Scientist: The target is the molybdopterin synthase sulfur carrier subunit from Gammaproteobacteria.

Target sequence: MAKLLFFGSLPDKLGLGSQDIPLPFTVKDVRGLLEWLRRRGRNWELFLAEDRVQVTVNKHFAELETKVNDEDEIAIISIGLR

Starting antibody Fv, numbered sequentially along each chain: VH: QVQLQESGPGLVKPSETLSLTCTVSGFSGYPPFLHWVRQAPGKGLEWLGVILAEELIYYNTPFTSRLTISVDTSKNQFSLKLSSVTAADTAVYYCARMEWVPLLHWGQGTLVTVSS VL: EIVLTQSPDFQSVTPKEKVTITCRASQSVGDSLHWYQQKPDQSPKLLIKHATTLHSGIPSRFSGSGSGTDFTLTINSLEAEDAATYYCQQSYSVTGTFGQGTKLEIK

In silico complex, binder last:
Amino acid sequence: MAKLLFFGSLPDKLGLGSQDIPLPFTVKDVRGLLEWLRRRGRNWELFLAEDRVQVTVNKHFAELETKVNDEDEIAIISIGLR
Amino acid sequence: QVQLQESGPGLVKPSETLSLTCTVSGFSGYPPFLHWVRQAPGKGLEWLGVILAEELIYYNTPFTSRLTISVDTSKNQFSLKLSSVTAADTAVYYCARMEWVPLLHWGQGTLVTVSS
Amino acid sequence: EIVLTQSPDFQSVTPKEKVTITCRASQSVGDSLHWYQQKPDQSPKLLIKHATTLHSGIPSRFSGSGSGTDFTLTINSLEAEDAATYYCQQSYSVTGTFGQGTKLEIK
């Protein structure tokens, strides 16, 4: 299972600070992960926009094309928020 | 539009604590991620640490016992404290902001001299 | 810890020559390798991001190549204003590191 961690304003906006979850096989990279998470609801769609977050994977800075797998620790951190 | 300005005392005595602030302007909402980098006279760039959120901070390994990085999100103000300084800590100290990954915006740097 | 080793440390160069600077990482950093230029008494300036992407406003005589552990910054026809110190920096790890720098001087 992947470990999702949310930082900055995200815990308040999303209503959770962490989640252990299996990734769908269609989620291959950070872009796909963010797209999948944004489908959860309106706050997820708004606050996980690609230009509003920075992501780390196993304590490495990630880009949208960085691969993700089950067993990864994935931190999603808010940047630039109204 | 985003601007970074380092500030703090230019002279610090040995064994004391070096304390700097970086003020970020031209940005609304949650403050941007911020790196601290230093450069001793005539030497290369040395990465000190990054703050990604108030509770998410990473330090360069040699500094983990002496270095504290923090943020006051209400003021968009970042702080660096380096304890137990020696002459080896004399350097120009920079704050720098990342946009996704590369360090795109740098402050002007502030020289801190450690001397008796 | 990821160590970045640049080569050469110093090079005296003639204008219009091609200059090549290398950066070797102690472990793979993918394409998370960036190049900066620093002129005397100035803050560093981003030249190349993600190993190969020229940053906006940087002259096309600059280029970057490589991935994994071996990276190259090339200045295709050196100009006098290119006299500076050049640094590679990896952003693969949240604990970033810089190469030791390569100083270019004009003959």

Colleague: Every structure and outcome here is a computed prediction, with nothing measured in a lab.

Scientist: The first trial is H:V50W, with H: marking the heavy chain, L: the light chain and no prefix the target. What happens?

Colleague: H:V50, in CDR-H2, has no consistent contact with the target. The tryptophan variant ranks lower, so the starting design remains the incumbent. Its placement is too uncertain for contacts to be read, though such a large ring may not fit where valine does.

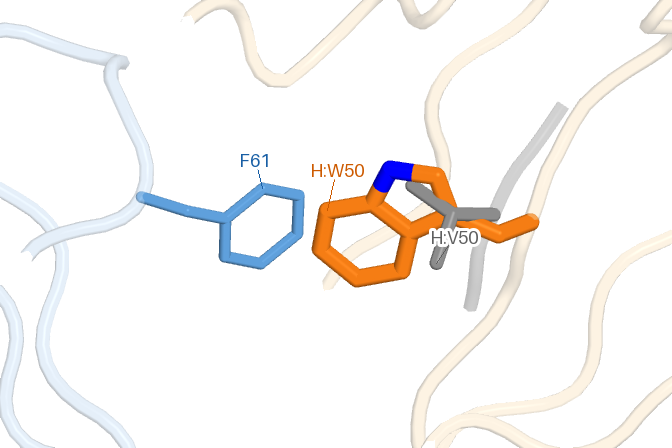
H:V50W near target F61, with the old side chain gray, the new one orange and the target blue. Only one of the repeated predictions is pictured each time, with dashes for its possible hydrogen bonds; the text goes by what most predictions agree on, which may be fewer bonds.

Scientist: What about H:V101L, in CDR-H3?

Colleague: H:V101 only grazes Q54 and E63. Leucine is predicted to bind much more tightly, and this variant becomes the incumbent. H:L101 rests against F61, while H:W100 gains contact with D51 and L:H50 loses its hydrogen bond to E63. The longer side chain probably helps cover an aromatic ring that valine cannot reach.

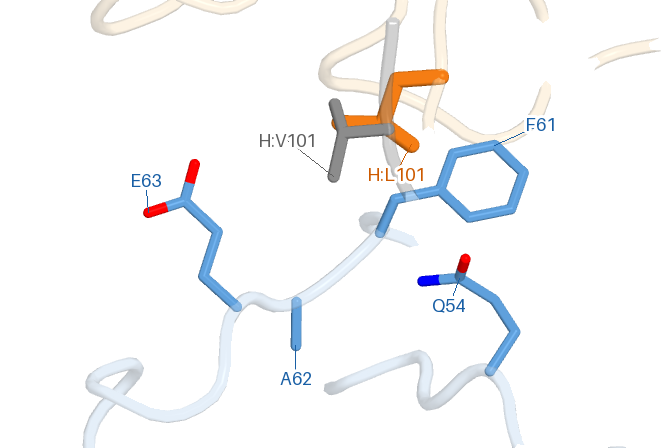
H:V101L with target Q54, F61, A62 and E63.

Scientist: How does L:V94M fare in CDR-L3?

Colleague: L:V94 lies against K59 and F61, and its backbone hydrogen-bonds to that of K59. Methionine comes out far behind in the prediction and is dropped. No reliable bound arrangement emerges, so I can only infer that a compact side chain suits this close backbone pairing better than a long one.

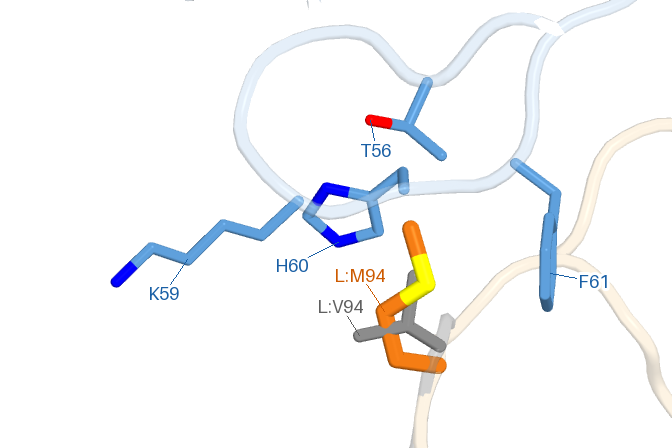
L:V94M with target T56, K59, H60 and F61.

Scientist: And H:Y30D, in CDR-H1?

Colleague: H:Y30 makes only glancing contact with G80 and L81. Aspartate ranks about level, so the incumbent stands. H:D30 hydrogen-bonds to S9 and S78, contacts I79 and forms a backbone hydrogen bond with G80. A carboxylate suits serine hydroxyls, but the cost of taking it out of water may offset the benefit here.

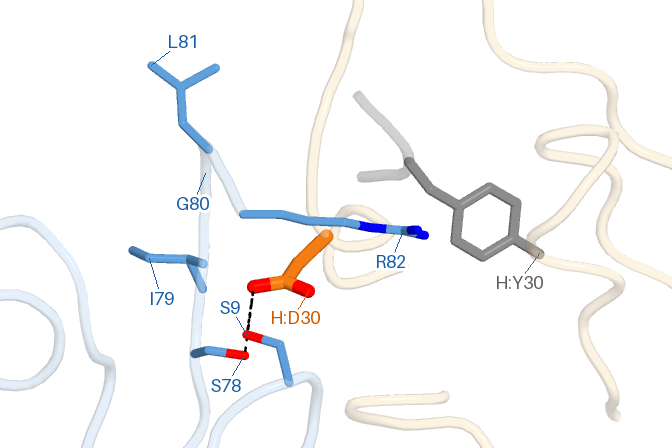
H:Y30D, with the old binder overlaid on the new pose, near target S9, S78, I79, G80, L81 and R82.

Scientist: In the same loop, what does H:F33I do?

Colleague: H:F33 sits against Q54, I77 and I79. The mutation is computed to be roughly neutral and is not adopted. Isoleucine keeps Q54 and I79 but loses I77. Elsewhere, H:Y30 meets S9, H:L101 meets E63, and L:H50 regains its hydrogen bond to E63. These gains may balance the loss.

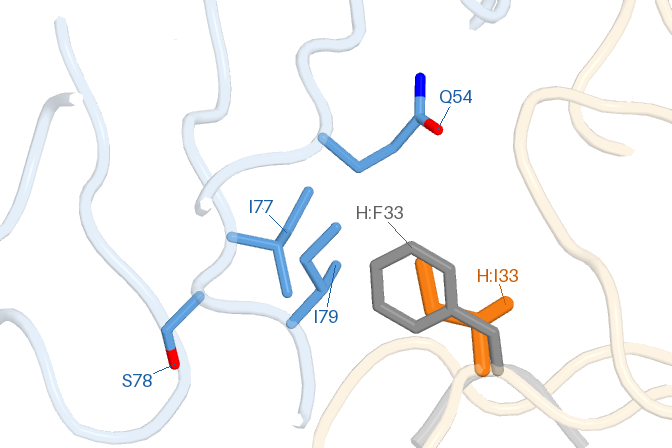
H:F33I with target Q54, I77, S78 and I79.

Scientist: What comes of L:Y92W, in CDR-L3?

Colleague: L:Y92 leans on H60 and shares a backbone hydrogen bond with F61. Tryptophan is predicted to bind about as tightly, and tyrosine stays. The new residue preserves both interactions and adds a hydrogen bond to H60, which is perhaps worth no more than the bonds to water it replaces.

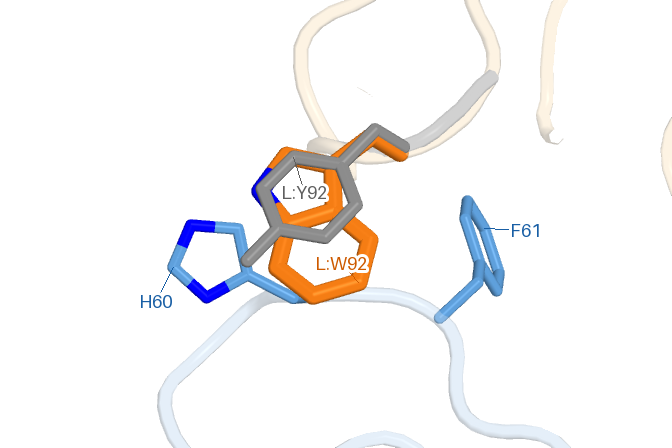
L:Y92W with target H60 and F61.

Scientist: How about H:W100R, in CDR-H3?

Colleague: H:W100 contacts D51 and I79. Arginine ranks higher and joins H:V101L in the incumbent. Yet H:R100 merely brushes E50, D51, V53 and I79, so direct contacts do not explain the gain. Its positive charge could suit the nearby acids, or removing the bulky ring could let the interface settle.

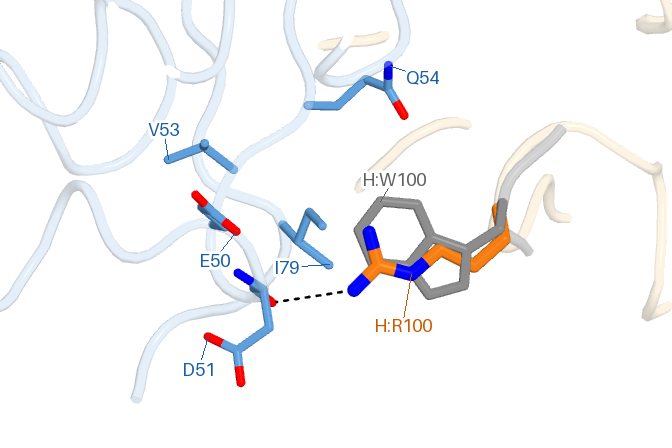
H:W100R with target E50, D51, V53, Q54 and I79.

Scientist: What happens with H:G29L+H:L56V?

Colleague: H:G29, in CDR-H1, scarcely reaches L81, while H:L56, in CDR-H2, lies across F7 and I77. The pair is computed to be strongly unfavorable and is discarded. H:L29 now rests on L81, and H:V56 keeps F7 but loses I77. Shortening the leucine may uncover hydrophobic surface, and replacing glycine may strain its loop, but this trial cannot separate the effects.

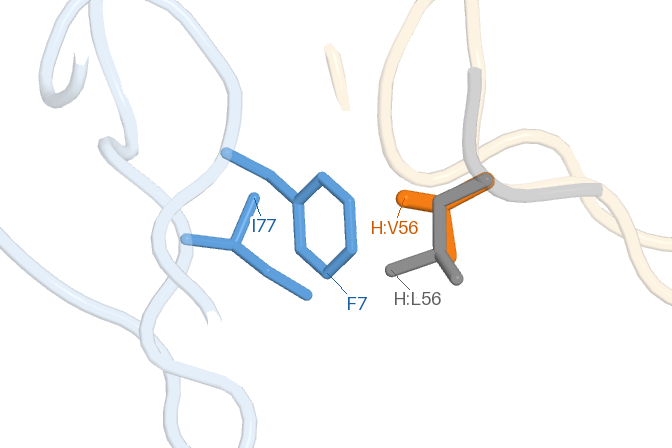
H:L56V with target F7 and I77.

Scientist: Back in the light chain, what does L:Y92S give?

Colleague: L:Y92 still has its ring on H60 and its backbone bonded to F61. Serine comes out about even in the prediction, leaving the incumbent in place. The H60 contact goes, while the backbone hydrogen bond survives. Since tyrosine, tryptophan and serine fare alike, the main chain probably matters more here than the side chain.

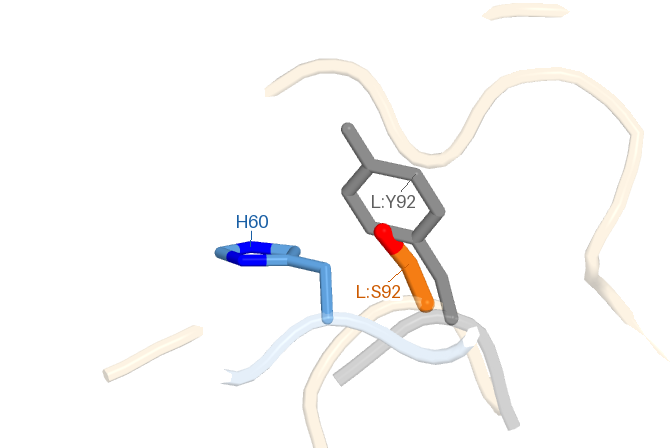
L:Y92S with target H60.

Scientist: And the combination H:Y30R+L:V94F?

Colleague: In this incumbent H:Y30 rests on L81, and L:V94 contacts K59 and F61, with its backbone bonded to K59. The variant is predicted to bind far more weakly, so neither mutation is kept. H:R30 hydrogen-bonds to the G8 backbone, L:F94 touches T56, K59, H60 and F61, and H:F27 gains G80. However, the backbone bond to K59 is gone. Bulk at L:94 may pry the backbones apart, consistent with the methionine result, though the arginine could also be responsible.

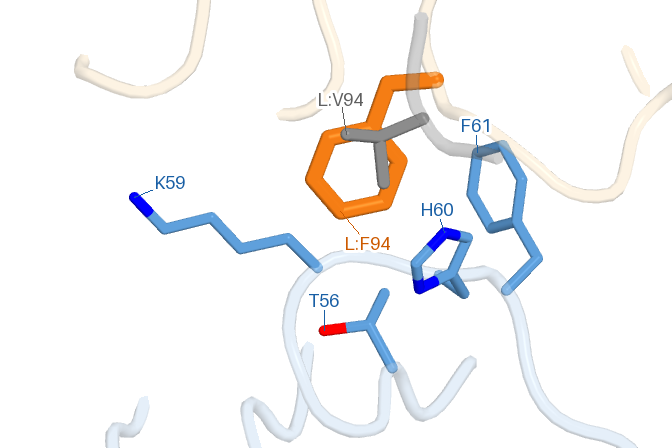
L:V94F with target T56, K59, H60 and F61.

Scientist: What does H:Y30D+H:F33I do as a pair?

Colleague: Beforehand, H:Y30 contacts L81, and H:F33 contacts Q54, I77 and I79. The pair comes out ahead in the prediction, and both mutations enter the incumbent. H:D30 hydrogen-bonds to the S9 and S78 side chains and the S9 backbone, nestles against S78 and I79, and pairs its backbone with G80. H:I33 holds Q54 and I79. In addition, H:P31 gains a backbone hydrogen bond with G80, H:M98 reaches Q54, and H:L101 reaches E63.

The smaller residue at H:33 may help the loop seat around the aspartate. Each mutation is neutral alone, but those trials lack H:W100R, so the changed background could contribute too.

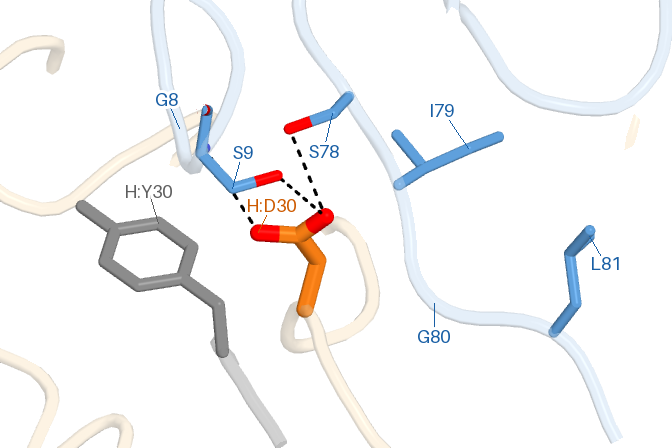
H:Y30D with target G8, S9, S78, I79, G80 and L81.

Scientist: Staying in CDR-H1, how does H:F27W compare?

Colleague: H:F27 lies against L81. The ranking hardly moves, and phenylalanine is retained. Tryptophan only skims L81, while H:D30 fits more closely against S9. The larger ring seems to find no extra surface to cover.

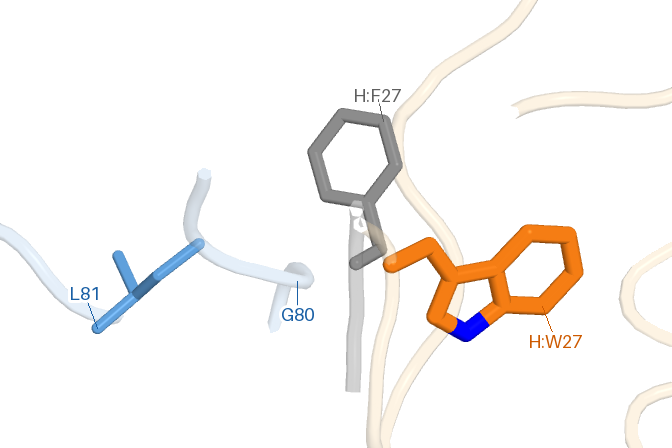
H:F27W with target G80 and L81.

Scientist: What about L:S91T, in CDR-L3?

Colleague: L:S91 has only marginal contact with F61. Threonine is computed to make no real difference, so the incumbent holds. It touches F61 just as lightly, suggesting that the added methyl group neither fills a useful gap nor clashes.

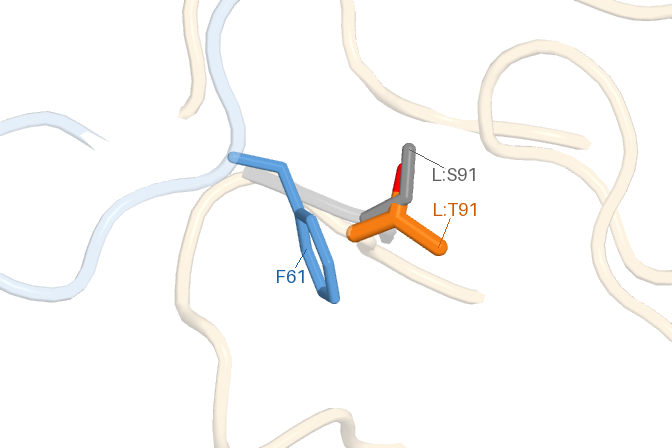
L:S91T with target F61.

Scientist: How does H:D30T turn out?

Colleague: H:D30 has its hydrogen bonds to S9 and S78, its packing against S78 and I79, and its backbone bond with G80. Threonine is predicted to bind more weakly, and aspartate stays. H:T30 preserves the packing and the G80 bond but loses the hydrogen bonds to both serines. That points to the carboxylate as a real contributor in this version of the loop.

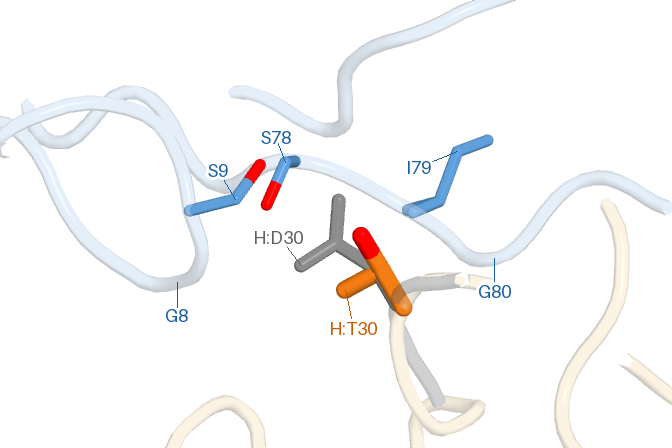
H:D30T with target G8, S9, S78, I79 and G80.

Scientist: And H:D30L+H:R97H?

Colleague: H:D30 engages S9, S78, I79 and G80 as before, while H:R97, in CDR-H3, sits near the similarly charged R82. This variant ranks far lower and is set aside. Neither new residue keeps a stable hold on the target. H:P31 loses its bond with G80, H:I33 loses I79, and H:L56 loses I77. Instead, H:P32 meets I79, H:Y58 meets K59, and H:R100 hydrogen-bonds to the E50 backbone.

Losing the aspartate may shift the interface and outweigh any relief of charge repulsion, but the histidine might be disruptive in its own right.

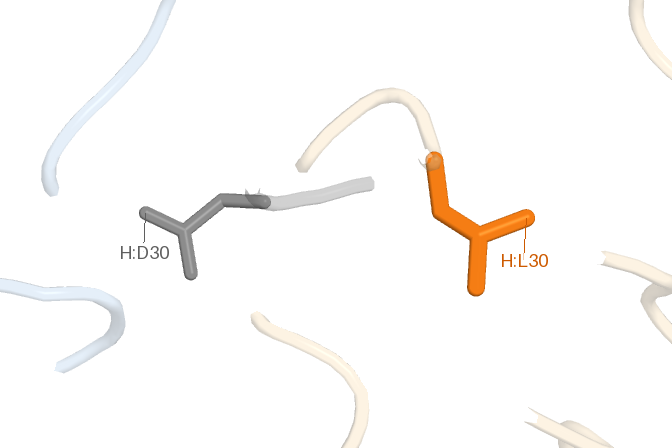
H:D30L, with the old binder overlaid on the new pose and no target residue near enough to draw.

Scientist: What does H:R100N do?

Colleague: H:R100 now just grazes D51. Asparagine ranks about the same, so arginine remains. H:N100 has no persistent target contact and no charge, which suggests that the earlier gain here owes more to removing tryptophan than to attracting the target's acids.

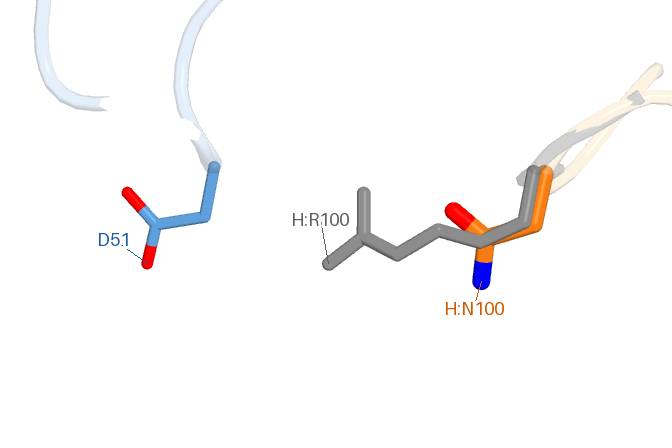
H:R100N with target D51.

Scientist: How does H:L52M fare in CDR-H2?

Colleague: H:L52 spans F61 and I77. Predicted binding is essentially unchanged, and the incumbent keeps leucine. Methionine retains both contacts and extends to T56. Either hydrophobic side chain seems to serve, with methionine's extra reach perhaps offset by its flexibility.

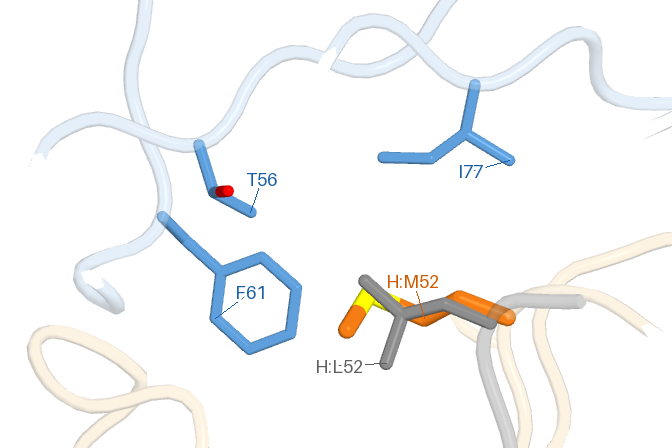
H:L52M with target T56, F61 and I77.

Scientist: Which design is best overall?

Colleague: The incumbent carrying H:Y30D+H:F33I+H:W100R+H:V101L. It ranks far higher than the start, and its interface is predicted with confidence.

Its sequence is: VH: QVQLQESGPGLVKPSETLSLTCTVSGFSGDPPILHWVRQAPGKGLEWLGVILAEELIYYNTPFTSRLTISVDTSKNQFSLKLSSVTAADTAVYYCARMERLPLLHWGQGTLVTVSS VL: EIVLTQSPDFQSVTPKEKVTITCRASQSVGDSLHWYQQKPDQSPKLLIKHATTLHSGIPSRFSGSGSGTDFTLTINSLEAEDAATYYCQQSYSVTGTFGQGTKLEIK

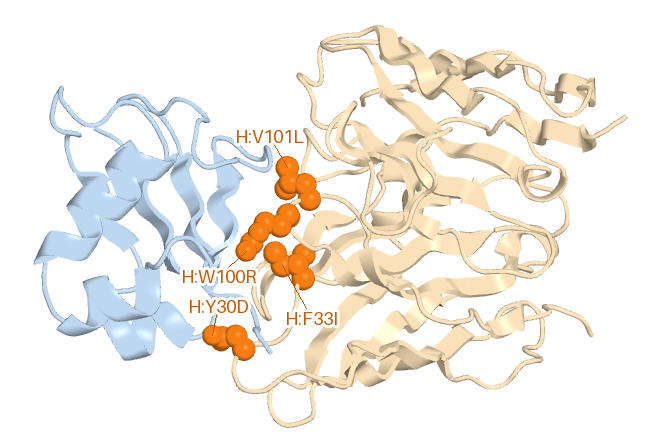
The whole final complex, with the target pale blue, the binder pale orange and side chains that differ from the start as orange spheres.

Scientist: So what does this target want from a binder?

Colleague: The predictions favor hydrophobic cover over the target's strands, especially F61. Leucine at H:101 has the clearest support, and leucine or methionine serves at H:52. H:M98 on Q54 and F61, and H:L56 on F7 and I77, extend that cover, though no trial isolates either.

They also favor hydrogen bonds beside this patch. Aspartate at H:30, accompanied by isoleucine at H:33, engages S9 and S78 while the loop's backbone pairs with G80. CDR-L3 pairs with the backbones of K59 and F61, preferring a compact valine at L:94 and tolerating varied side chains at L:92. At H:100, arginine or asparagine will do.

The choices to avoid, as modelled, are tryptophan at H:50 or H:100, methionine and probably other large residues at L:94, and giving up the H:30 carboxylate once its loop is seated. Extra contacts alone do not reliably improve predicted binding.